# Side-chain replacements in a nanobody modelled against toxin HicA

Target, toxin HicA: MDKKEIINKLTNNNKNIKYSYFCNIIESFGFVCKRQRGSHRIYSRIGISELINIQNVNGEVKPYQVKQFLYLVNKYNLEE

Starting nanobody (both chains numbered sequentially): EVQLVESGGGLVQPGGSLRLSCAASGRTVPIELAGWFRQAPGKGRELVASINWSSGRTYYPDSVEGRFTISRDNAKRMVYLQMNSLRAEDTAVYYCAAEVEVTPYTYETYWGQGTQVTVSS

Predicted structure:
Amino acid sequence: MDKKEIINKLTNNNKNIKYSYFCNIIESFGFVCKRQRGSHRIYSRIGISELINIQNVNGEVKPYQVKQFLYLVNKYNLEE
Amino acid sequence: EVQLVESGGGLVQPGGSLRLSCAASGRTVPIELAGWFRQAPGKGRELVASINWSSGRTYYPDSVEGRFTISRDNAKRMVYLQMNSLRAEDTAVYYCAAEVEVTPYTYETYWGQGTQVTVSS
Repeated sequence: MDKKEIINKLTNNNKNIKYSYFCNIIESFGFVCKRQRGSHRIYSRIGISELINIQNVNGEVKPYQVKQFLYLVNKYNLEE
Repeated sequence: EVQLVESGGGLVQPGGSLRLSCAASGRTVPIELAGWFRQAPGKGRELVASINWSSGRTYYPDSVEGRFTISRDNAKRMVYLQMNSLRAEDTAVYYCAAEVEVTPYTYETYWGQGTQVTVSS
């Protein structure tokens, strides 16, 4: 799947995003799960100082967490 | 302070191979992630491989997958990049990077000075 297509889709709709789907997306951008504790995963990517904390809320992620990811994609130009 | 020193760069023909090495020295704080980046003239710095230090899990972008292999030697604090089937577009300065947890949930990345890889027919 094209990274630009994924980013466009998430930009247009950041609600009701499945937790497992979102985790797979951020991993496809080079993020690595550093720690999983209960419903939370903490992700980092080499070269990026910010962490992403992803919480599984009834099988979904919060829109704020999607926005946080999109912010990093833009800041660090991760869609290539 | 962690210092990273790359070696193994050079001139190679298309289709050739090179192995880059990166030695981590200085303070012996735990490395969380290691990676290789490259930067061609006039372009931004691009991640080409990363490895989770403890688990050994790797990541490669599509442009190098199947051609490049990252590895590390924990005891020697070494990071390697095996580059096969090299192409002209792989010409760049290659930088080693290591991410260290400096305080809980705060990470810093250290960078080497770079090693030139030139793929030329």

All structures and outcomes described here were computed, and none was measured experimentally.

## 1. Asn52→Gln

Asn52, in the nanobody's CDR2, packed against Val32 on a strand of the target. The Asn52→Gln variant was predicted to bind far more tightly than the starting design and became the incumbent, the design against which later variants were judged. Glutamine touched the same valine, so the contacts alone did not explain the gain, although its extra methylene may have allowed a better fit against the strand.

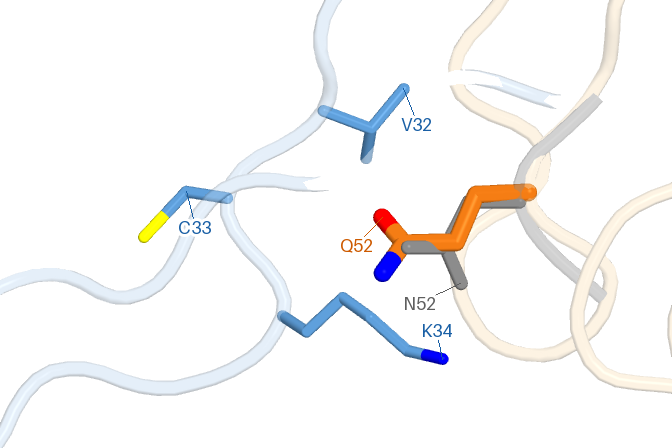
Asn52→Gln beside target Val32, Cys33 and Lys34, with the old side chain gray, the new one orange and the target's residues blue. Dashes in these pictures mark polar contacts in a single prediction; the text goes by what most predictions agree on, which may be fewer bonds.

## 2. Tyr107→Glu

In the incumbent, Tyr107 of CDR3 formed a hydrogen bond with target Arg35. Introducing Tyr107→Glu left predicted binding about the same, and tyrosine was retained. The glutamate formed a salt bridge with target Lys34 instead, suggesting that one polar contact had been exchanged for another of similar value.

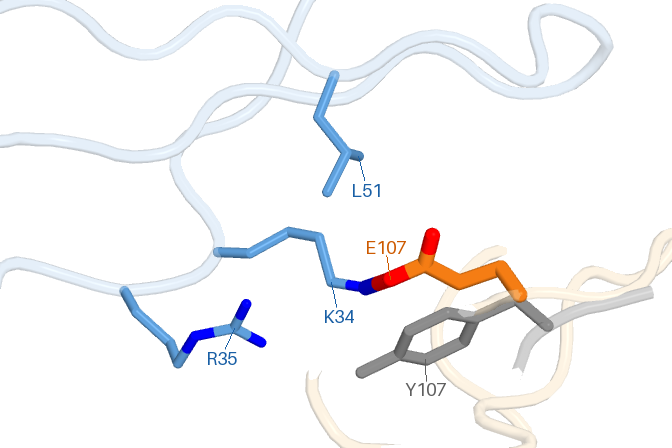
Tyr107→Glu with target Lys34, Arg35 and Leu51.

## 3. Tyr59→Ser

Tyr59 of CDR2 packed against target Phe29 and Gly30, at the end of a helix, and hydrogen-bonded to target Lys3. For binding, Tyr59→Ser was predicted to be severely detrimental, and it was discarded. The variant could not be placed reliably on the target. Serine kept a hydroxyl but probably lacked the reach and surface of the ring.

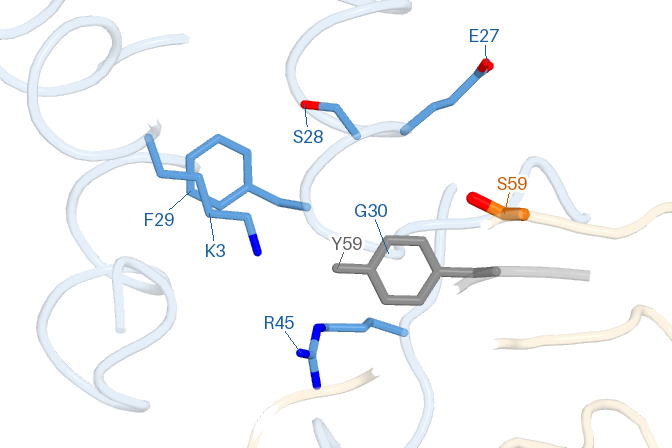
Tyr59→Ser with target Lys3, Glu27 to Gly30 and Arg45.

## 4. Ala98→Val

Ala98 of CDR3 only grazed target Ile46. With Ala98→Val introduced, predicted affinity held roughly steady, and the incumbent stood. Valine made equally marginal contact, so its added hydrophobic bulk apparently contributed little to the interface.

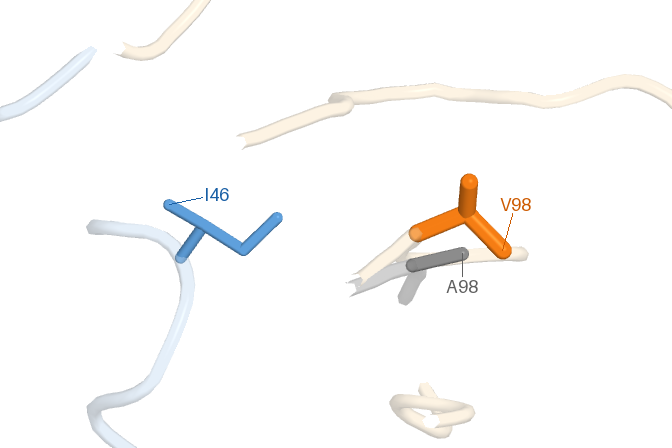
Ala98→Val near target Ile46.

## 5. Tyr59→Asn

This variant returned to the CDR2 tyrosine that contacted target Lys3, Phe29 and Gly30. The Tyr59→Asn nanobody was predicted to bind far less tightly than the incumbent and was set aside. Again, no dependable binding arrangement emerged. The two results suggested that hydrogen-bonding capacity in a short side chain could not substitute for aromatic packing here.

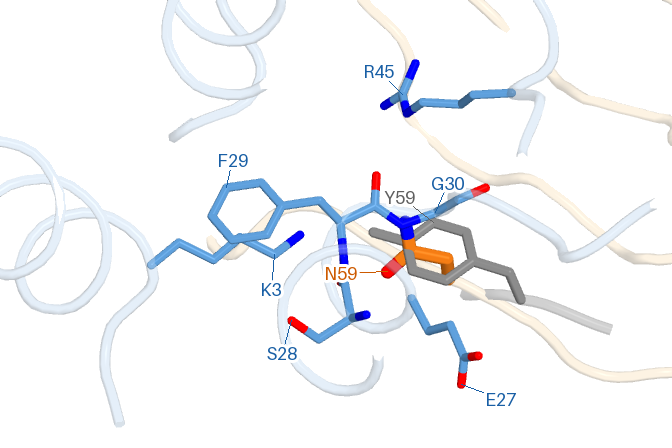
Tyr59→Asn with target Lys3, Glu27 to Gly30 and Arg45.

## 6. Glu99→Ser

Glu99 of CDR3 formed a salt bridge with target Lys34. Introducing Glu99→Ser gave tighter predicted binding, and this variant became the incumbent.

Serine merely brushed target Ile46 and Gly47, but new contacts appeared elsewhere. Nanobody Leu33 packed against target Ser44, Gln52 hydrogen-bonded to the backbone of target Cys33, and Tyr59 packed against target Ser28. The smaller residue may have let the nanobody settle more closely. Losing the bridge may also have cost little because nanobody Glu32 and Glu101 both paired with the same lysine in the resulting complex.

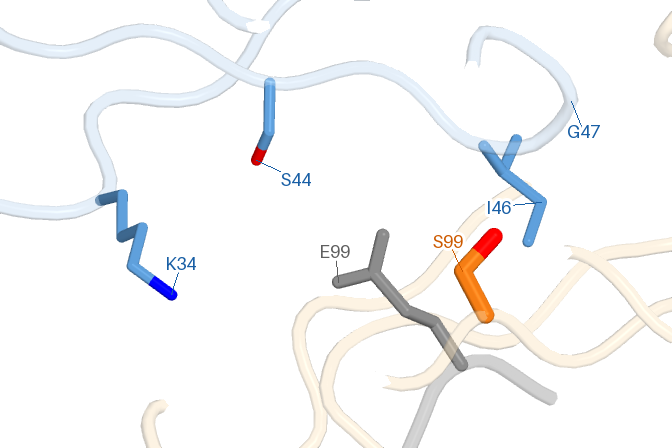
Glu99→Ser with target Lys34, Ser44, Ile46 and Gly47.

## 7. Glu32→Trp

Glu32 of CDR1 supplied one of the salt bridges to target Lys34. Glu32→Trp was predicted to be strongly detrimental to binding and was not kept. Tryptophan packed against target Val32, Lys34 and Ser44, but the charge pair was gone, as were the contacts of nanobody Gln52 with Cys33 and of Tyr59 with Ser28. The large ring probably disturbed the fit of CDR2 while also removing a useful charge.

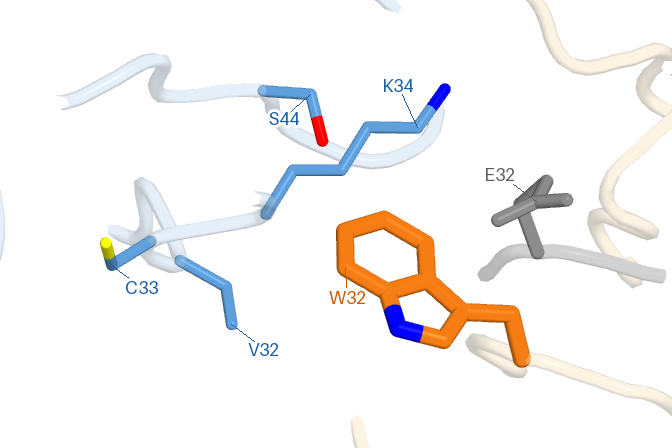
Glu32→Trp with target Val32, Cys33, Lys34 and Ser44.

## 8. Thr109→Leu

Thr109 of CDR3 rested against Gly47 in a target loop. With Thr109→Leu introduced, predicted affinity fell, so threonine stayed. Leucine packed against target Ile46 instead, and nanobody Ala97 lost its contact with that residue. The longer side chain seemed to compete for a surface that was already covered.

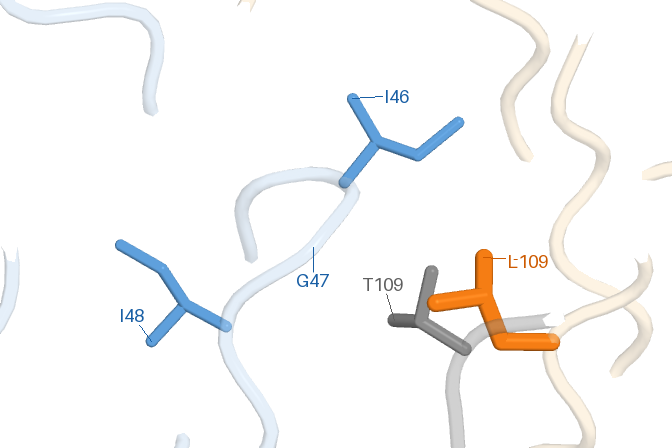
Thr109→Leu with target Ile46, Gly47 and Ile48.

## 9. Ser99→Thr

Ser99, the recently adopted CDR3 residue, lay in faint contact with target Ile46 and Gly47. The Ser99→Thr variant was predicted to bind less tightly than the incumbent and was dropped. Threonine touched the same residues just as lightly, but nanobody Glu101 lost its salt bridge with target Lys34. The added methyl may have shifted CDR3, consistent with a position that had little room for anything larger than serine.

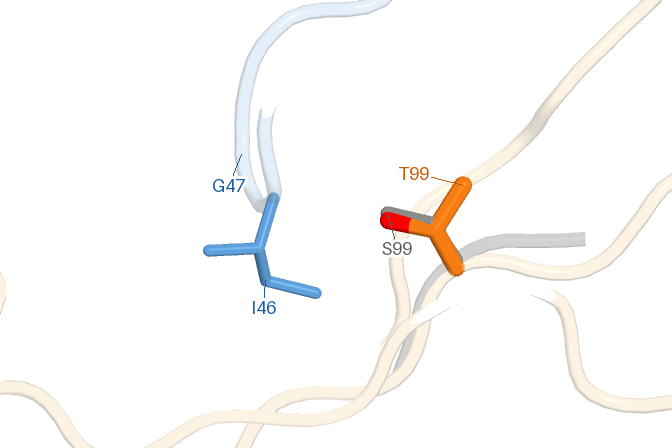
Ser99→Thr with target Ile46 and Gly47.

## 10. Leu33→His and Tyr105→Phe

Leu33 of CDR1 packed against target Ser44, Arg45 and Ile46, whereas Tyr105 of CDR3 only skimmed target Ser49, Glu50 and Leu51. Introducing Leu33→His together with Tyr105→Phe gave looser predicted binding, and neither was carried forward. Histidine kept the leucine's contacts, reached target Val32 and hydrogen-bonded to Ser44. Phenylalanine remained peripheral, near Ser49 and Leu51. This variant alone could not show which replacement was responsible.

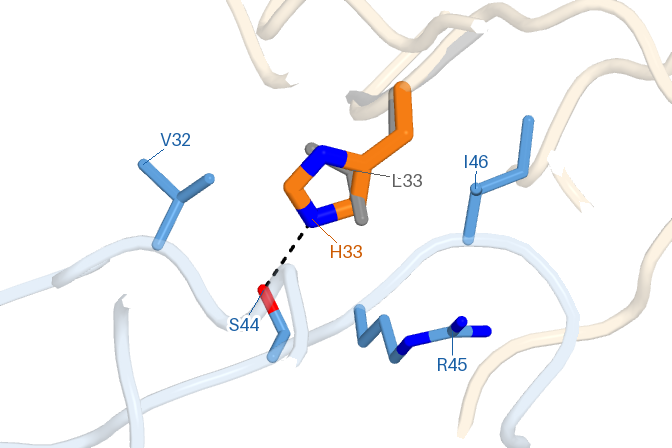
Leu33→His with target Val32, Ser44, Arg45 and Ile46.

## 11. Glu101→Tyr

Glu101 of CDR3 was salt-bridged to target Lys34. In terms of binding, Glu101→Tyr was predicted to be detrimental, and glutamate was retained. Tyrosine both packed against the lysine and hydrogen-bonded to it, but these neutral contacts apparently did not compensate for the lost charge pair.

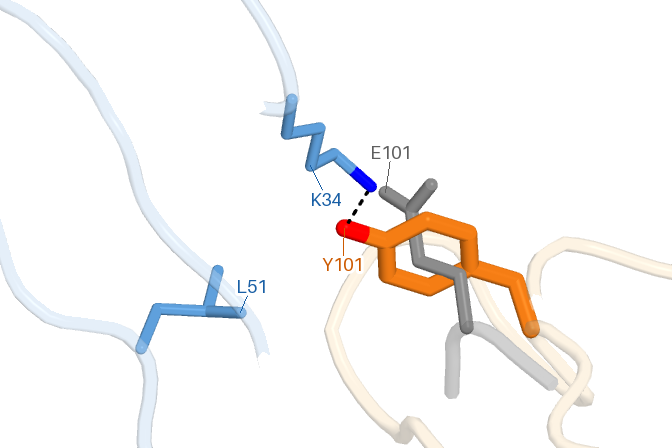
Glu101→Tyr with target Lys34 and Leu51.

## 12. Leu33→His

The CDR1 leucine lying against target Ser44, Arg45 and Ile46 was next replaced on its own. With Leu33→His introduced, predicted affinity declined, and the incumbent was unchanged. Histidine again added packing with target Val32 and a hydrogen bond to Ser44. It was therefore sufficient to cause a loss without Tyr105→Phe, despite making more contacts. Burying a polar ring between the target's valine and isoleucine may have cost more than the hydrogen bond returned.

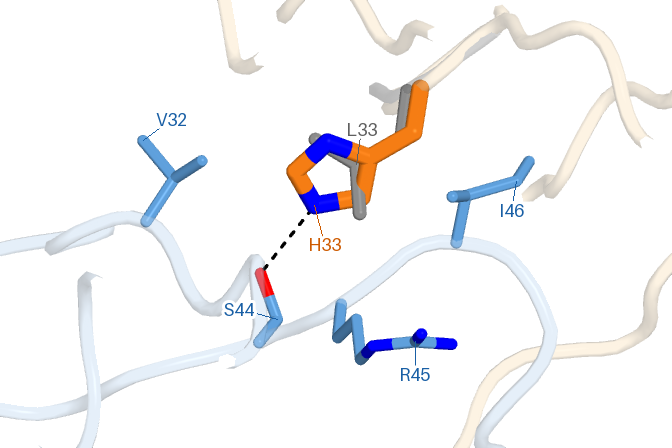
Leu33→His alone, with target Val32, Ser44, Arg45 and Ile46.

## 13. Leu33→Ile

Here the same leucine, with its contacts to target Ser44, Arg45 and Ile46, was exchanged for an isomer. The Leu33→Ile variant was predicted to bind far less tightly than the incumbent and was rejected.

Isoleucine packed against target Val32 and Ile46 but no longer against Ser44 or Arg45. Although nanobody Tyr105 gained contact with target Arg35, Tyr59 lost Ser28, and both Glu101 and Tyr107 lost their bonds to Lys34. Hydrophobicity was evidently not enough, since branching closer to the backbone appeared to alter how the whole nanobody sat.

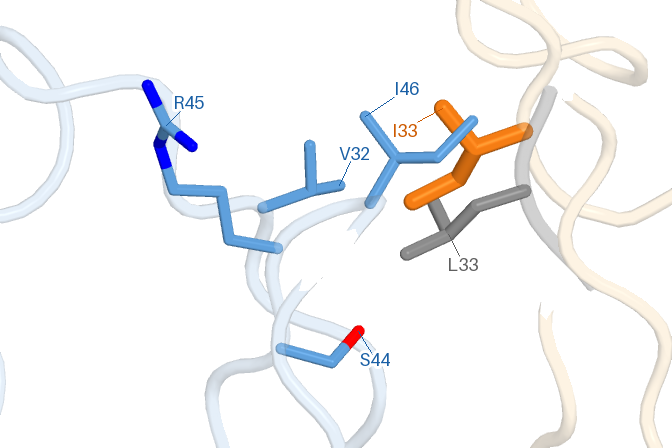
Leu33→Ile with target Val32, Ser44, Arg45 and Ile46.

## 14. Gln52→Asn

Gln52 of CDR2 now packed against target Val32 and hydrogen-bonded to the backbone of Cys33. Restoring the original residue through Gln52→Asn gave much looser predicted binding, so glutamine remained. Asparagine kept the valine contact but not the hydrogen bond, and nanobody Glu101 lost its bridge to target Lys34. Glutamine was thus preferred with either glutamate or serine at position 99, probably for its reach, although the backbone bond appeared only with serine.

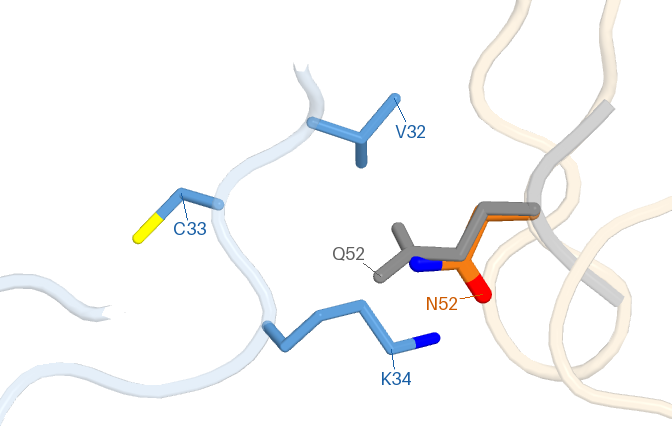
Gln52→Asn with target Val32, Cys33 and Lys34.

## 15. Ala34→Lys

The nanobody's Ala34, in CDR1, made only slight contact with target Ile46. Ala34→Lys was predicted to be highly detrimental to binding and was discarded. The lysine scarcely touched Ile46 either, so the contacts offered no explanation. A long, charged side chain may have been hard to accommodate within the nanobody itself.

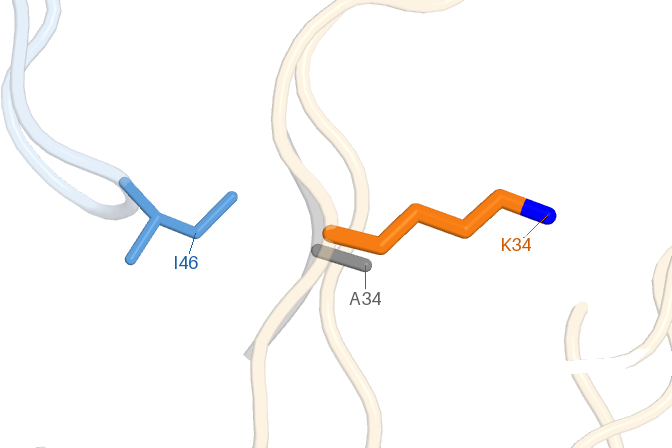
Nanobody Ala34→Lys near target Ile46.

## 16. Ser50→Leu and Arg57→Leu

In CDR2, Ser50 packed against target Ile46, while Arg57 lightly touched target Val32 and Cys33. With Ser50→Leu and Arg57→Leu introduced, predicted affinity fell sharply, and both were abandoned. The position of this variant on the target was too uncertain to assign contacts. Crowding at Ile46 and loss of the arginine's charge were both plausible causes, but neither replacement was tested alone.

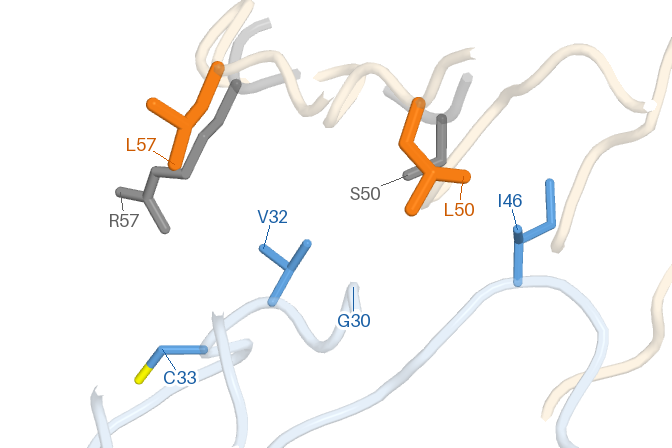
Ser50→Leu and Arg57→Leu with target Gly30, Val32, Cys33 and Ile46.

## 17. Tyr59→His and Thr106→Asn

Tyr59 of CDR2 packed against target Ser28, Phe29 and Gly30 and hydrogen-bonded to Lys3 and the Ser28 backbone. Thr106 of CDR3 grazed target Ser49 and Leu51. The variant carrying Tyr59→His and Thr106→Asn was predicted to bind less tightly than the incumbent and was not adopted.

Histidine still packed against Ser28 and Gly30 but lost Phe29 and both hydrogen bonds, while asparagine brushed only Ser49. The smaller ring's poorer coverage was a likely contributor, though the two effects could not be separated.

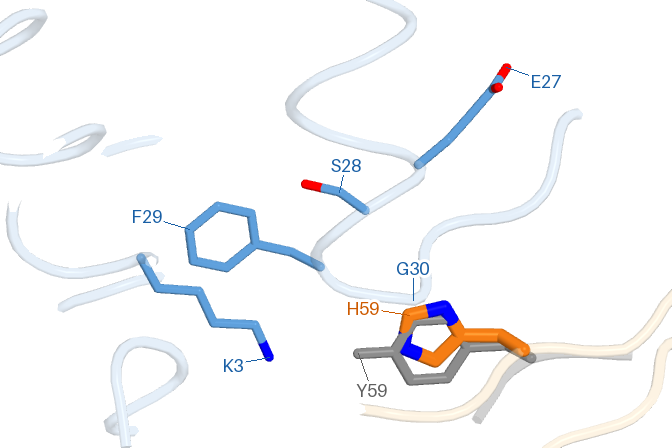
Tyr59→His with target Lys3 and Glu27 to Gly30.

## 18. Tyr59→Phe and Tyr107→Leu

Tyr59 of CDR2 covered target Ser28 to Gly30, with hydrogen bonds to Lys3 and Ser28. Tyr107 of CDR3 packed against target Ser44 and Leu51, hydrogen-bonded to Lys34 and shared a backbone-to-backbone hydrogen bond with Ser49. Introducing Tyr59→Phe with Tyr107→Leu gave tighter predicted binding, and the pair entered the incumbent.

Phenylalanine lost both hydrogen bonds yet preserved all the packing, suggesting that the ring mattered more than the hydroxyl. Leucine gave up Lys34 and Ser44 but kept Leu51 and the backbone bond. The remaining contacts did not account for the gain, and neither replacement could be credited individually.

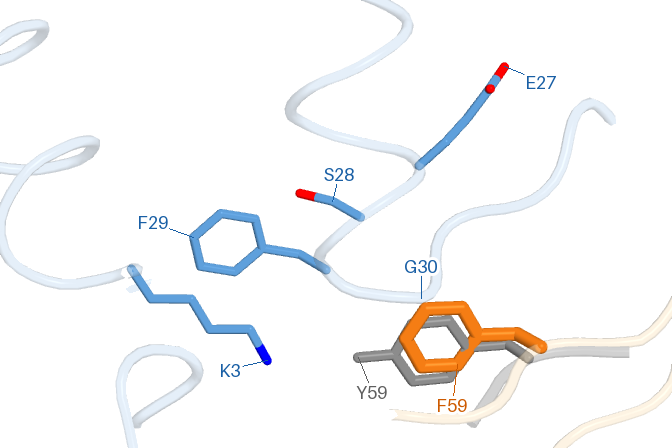
Tyr59→Phe with target Lys3 and Glu27 to Gly30.

## The final design and the preferences of HicA

The best design overall combined Asn52→Gln, Tyr59→Phe, Glu99→Ser and Tyr107→Leu. Its interface was modelled with confidence, and it was predicted to bind far more tightly than the starting nanobody.

Final sequence: EVQLVESGGGLVQPGGSLRLSCAASGRTVPIELAGWFRQAPGKGRELVASIQWSSGRTFYPDSVEGRFTISRDNAKRMVYLQMNSLRAEDTAVYYCAASVEVTPYTLETYWGQGTQVTVSS

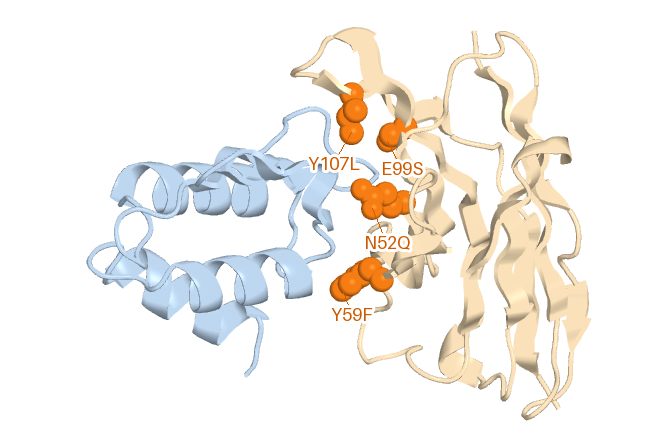
The final complex, with the target pale blue, the nanobody pale orange and the side chains that differ from the start as orange spheres.

The predictions favored a close fit around target Ile46, which was enclosed by nanobody Leu33, Ser50, Ala97 and the framework residues Phe37 and Leu47. Leucine was preferred to both histidine and isoleucine at position 33, and the neighboring positions did best with compact residues: Ala34, Ser99 and Thr109.

Along the target's strand, they favored Gln52, which reached Val32 and the Cys33 backbone, and glutamates at positions 32 and 101 to pair with target Lys34. The helix end at target Ser28 to Gly30 was best served by a six-membered aromatic ring at position 59, with no apparent need for a hydroxyl. Position 107 was more tolerant, and leucine there sufficed to pack against target Leu51 while its backbone bonded to Ser49.

They disfavored short polar residues at position 59, aromatic substitutes for Glu32 or Glu101, and most added bulk around target Ile46. Extra contacts were no guarantee of tighter predicted binding, particularly when they came at the expense of contacts elsewhere in the interface.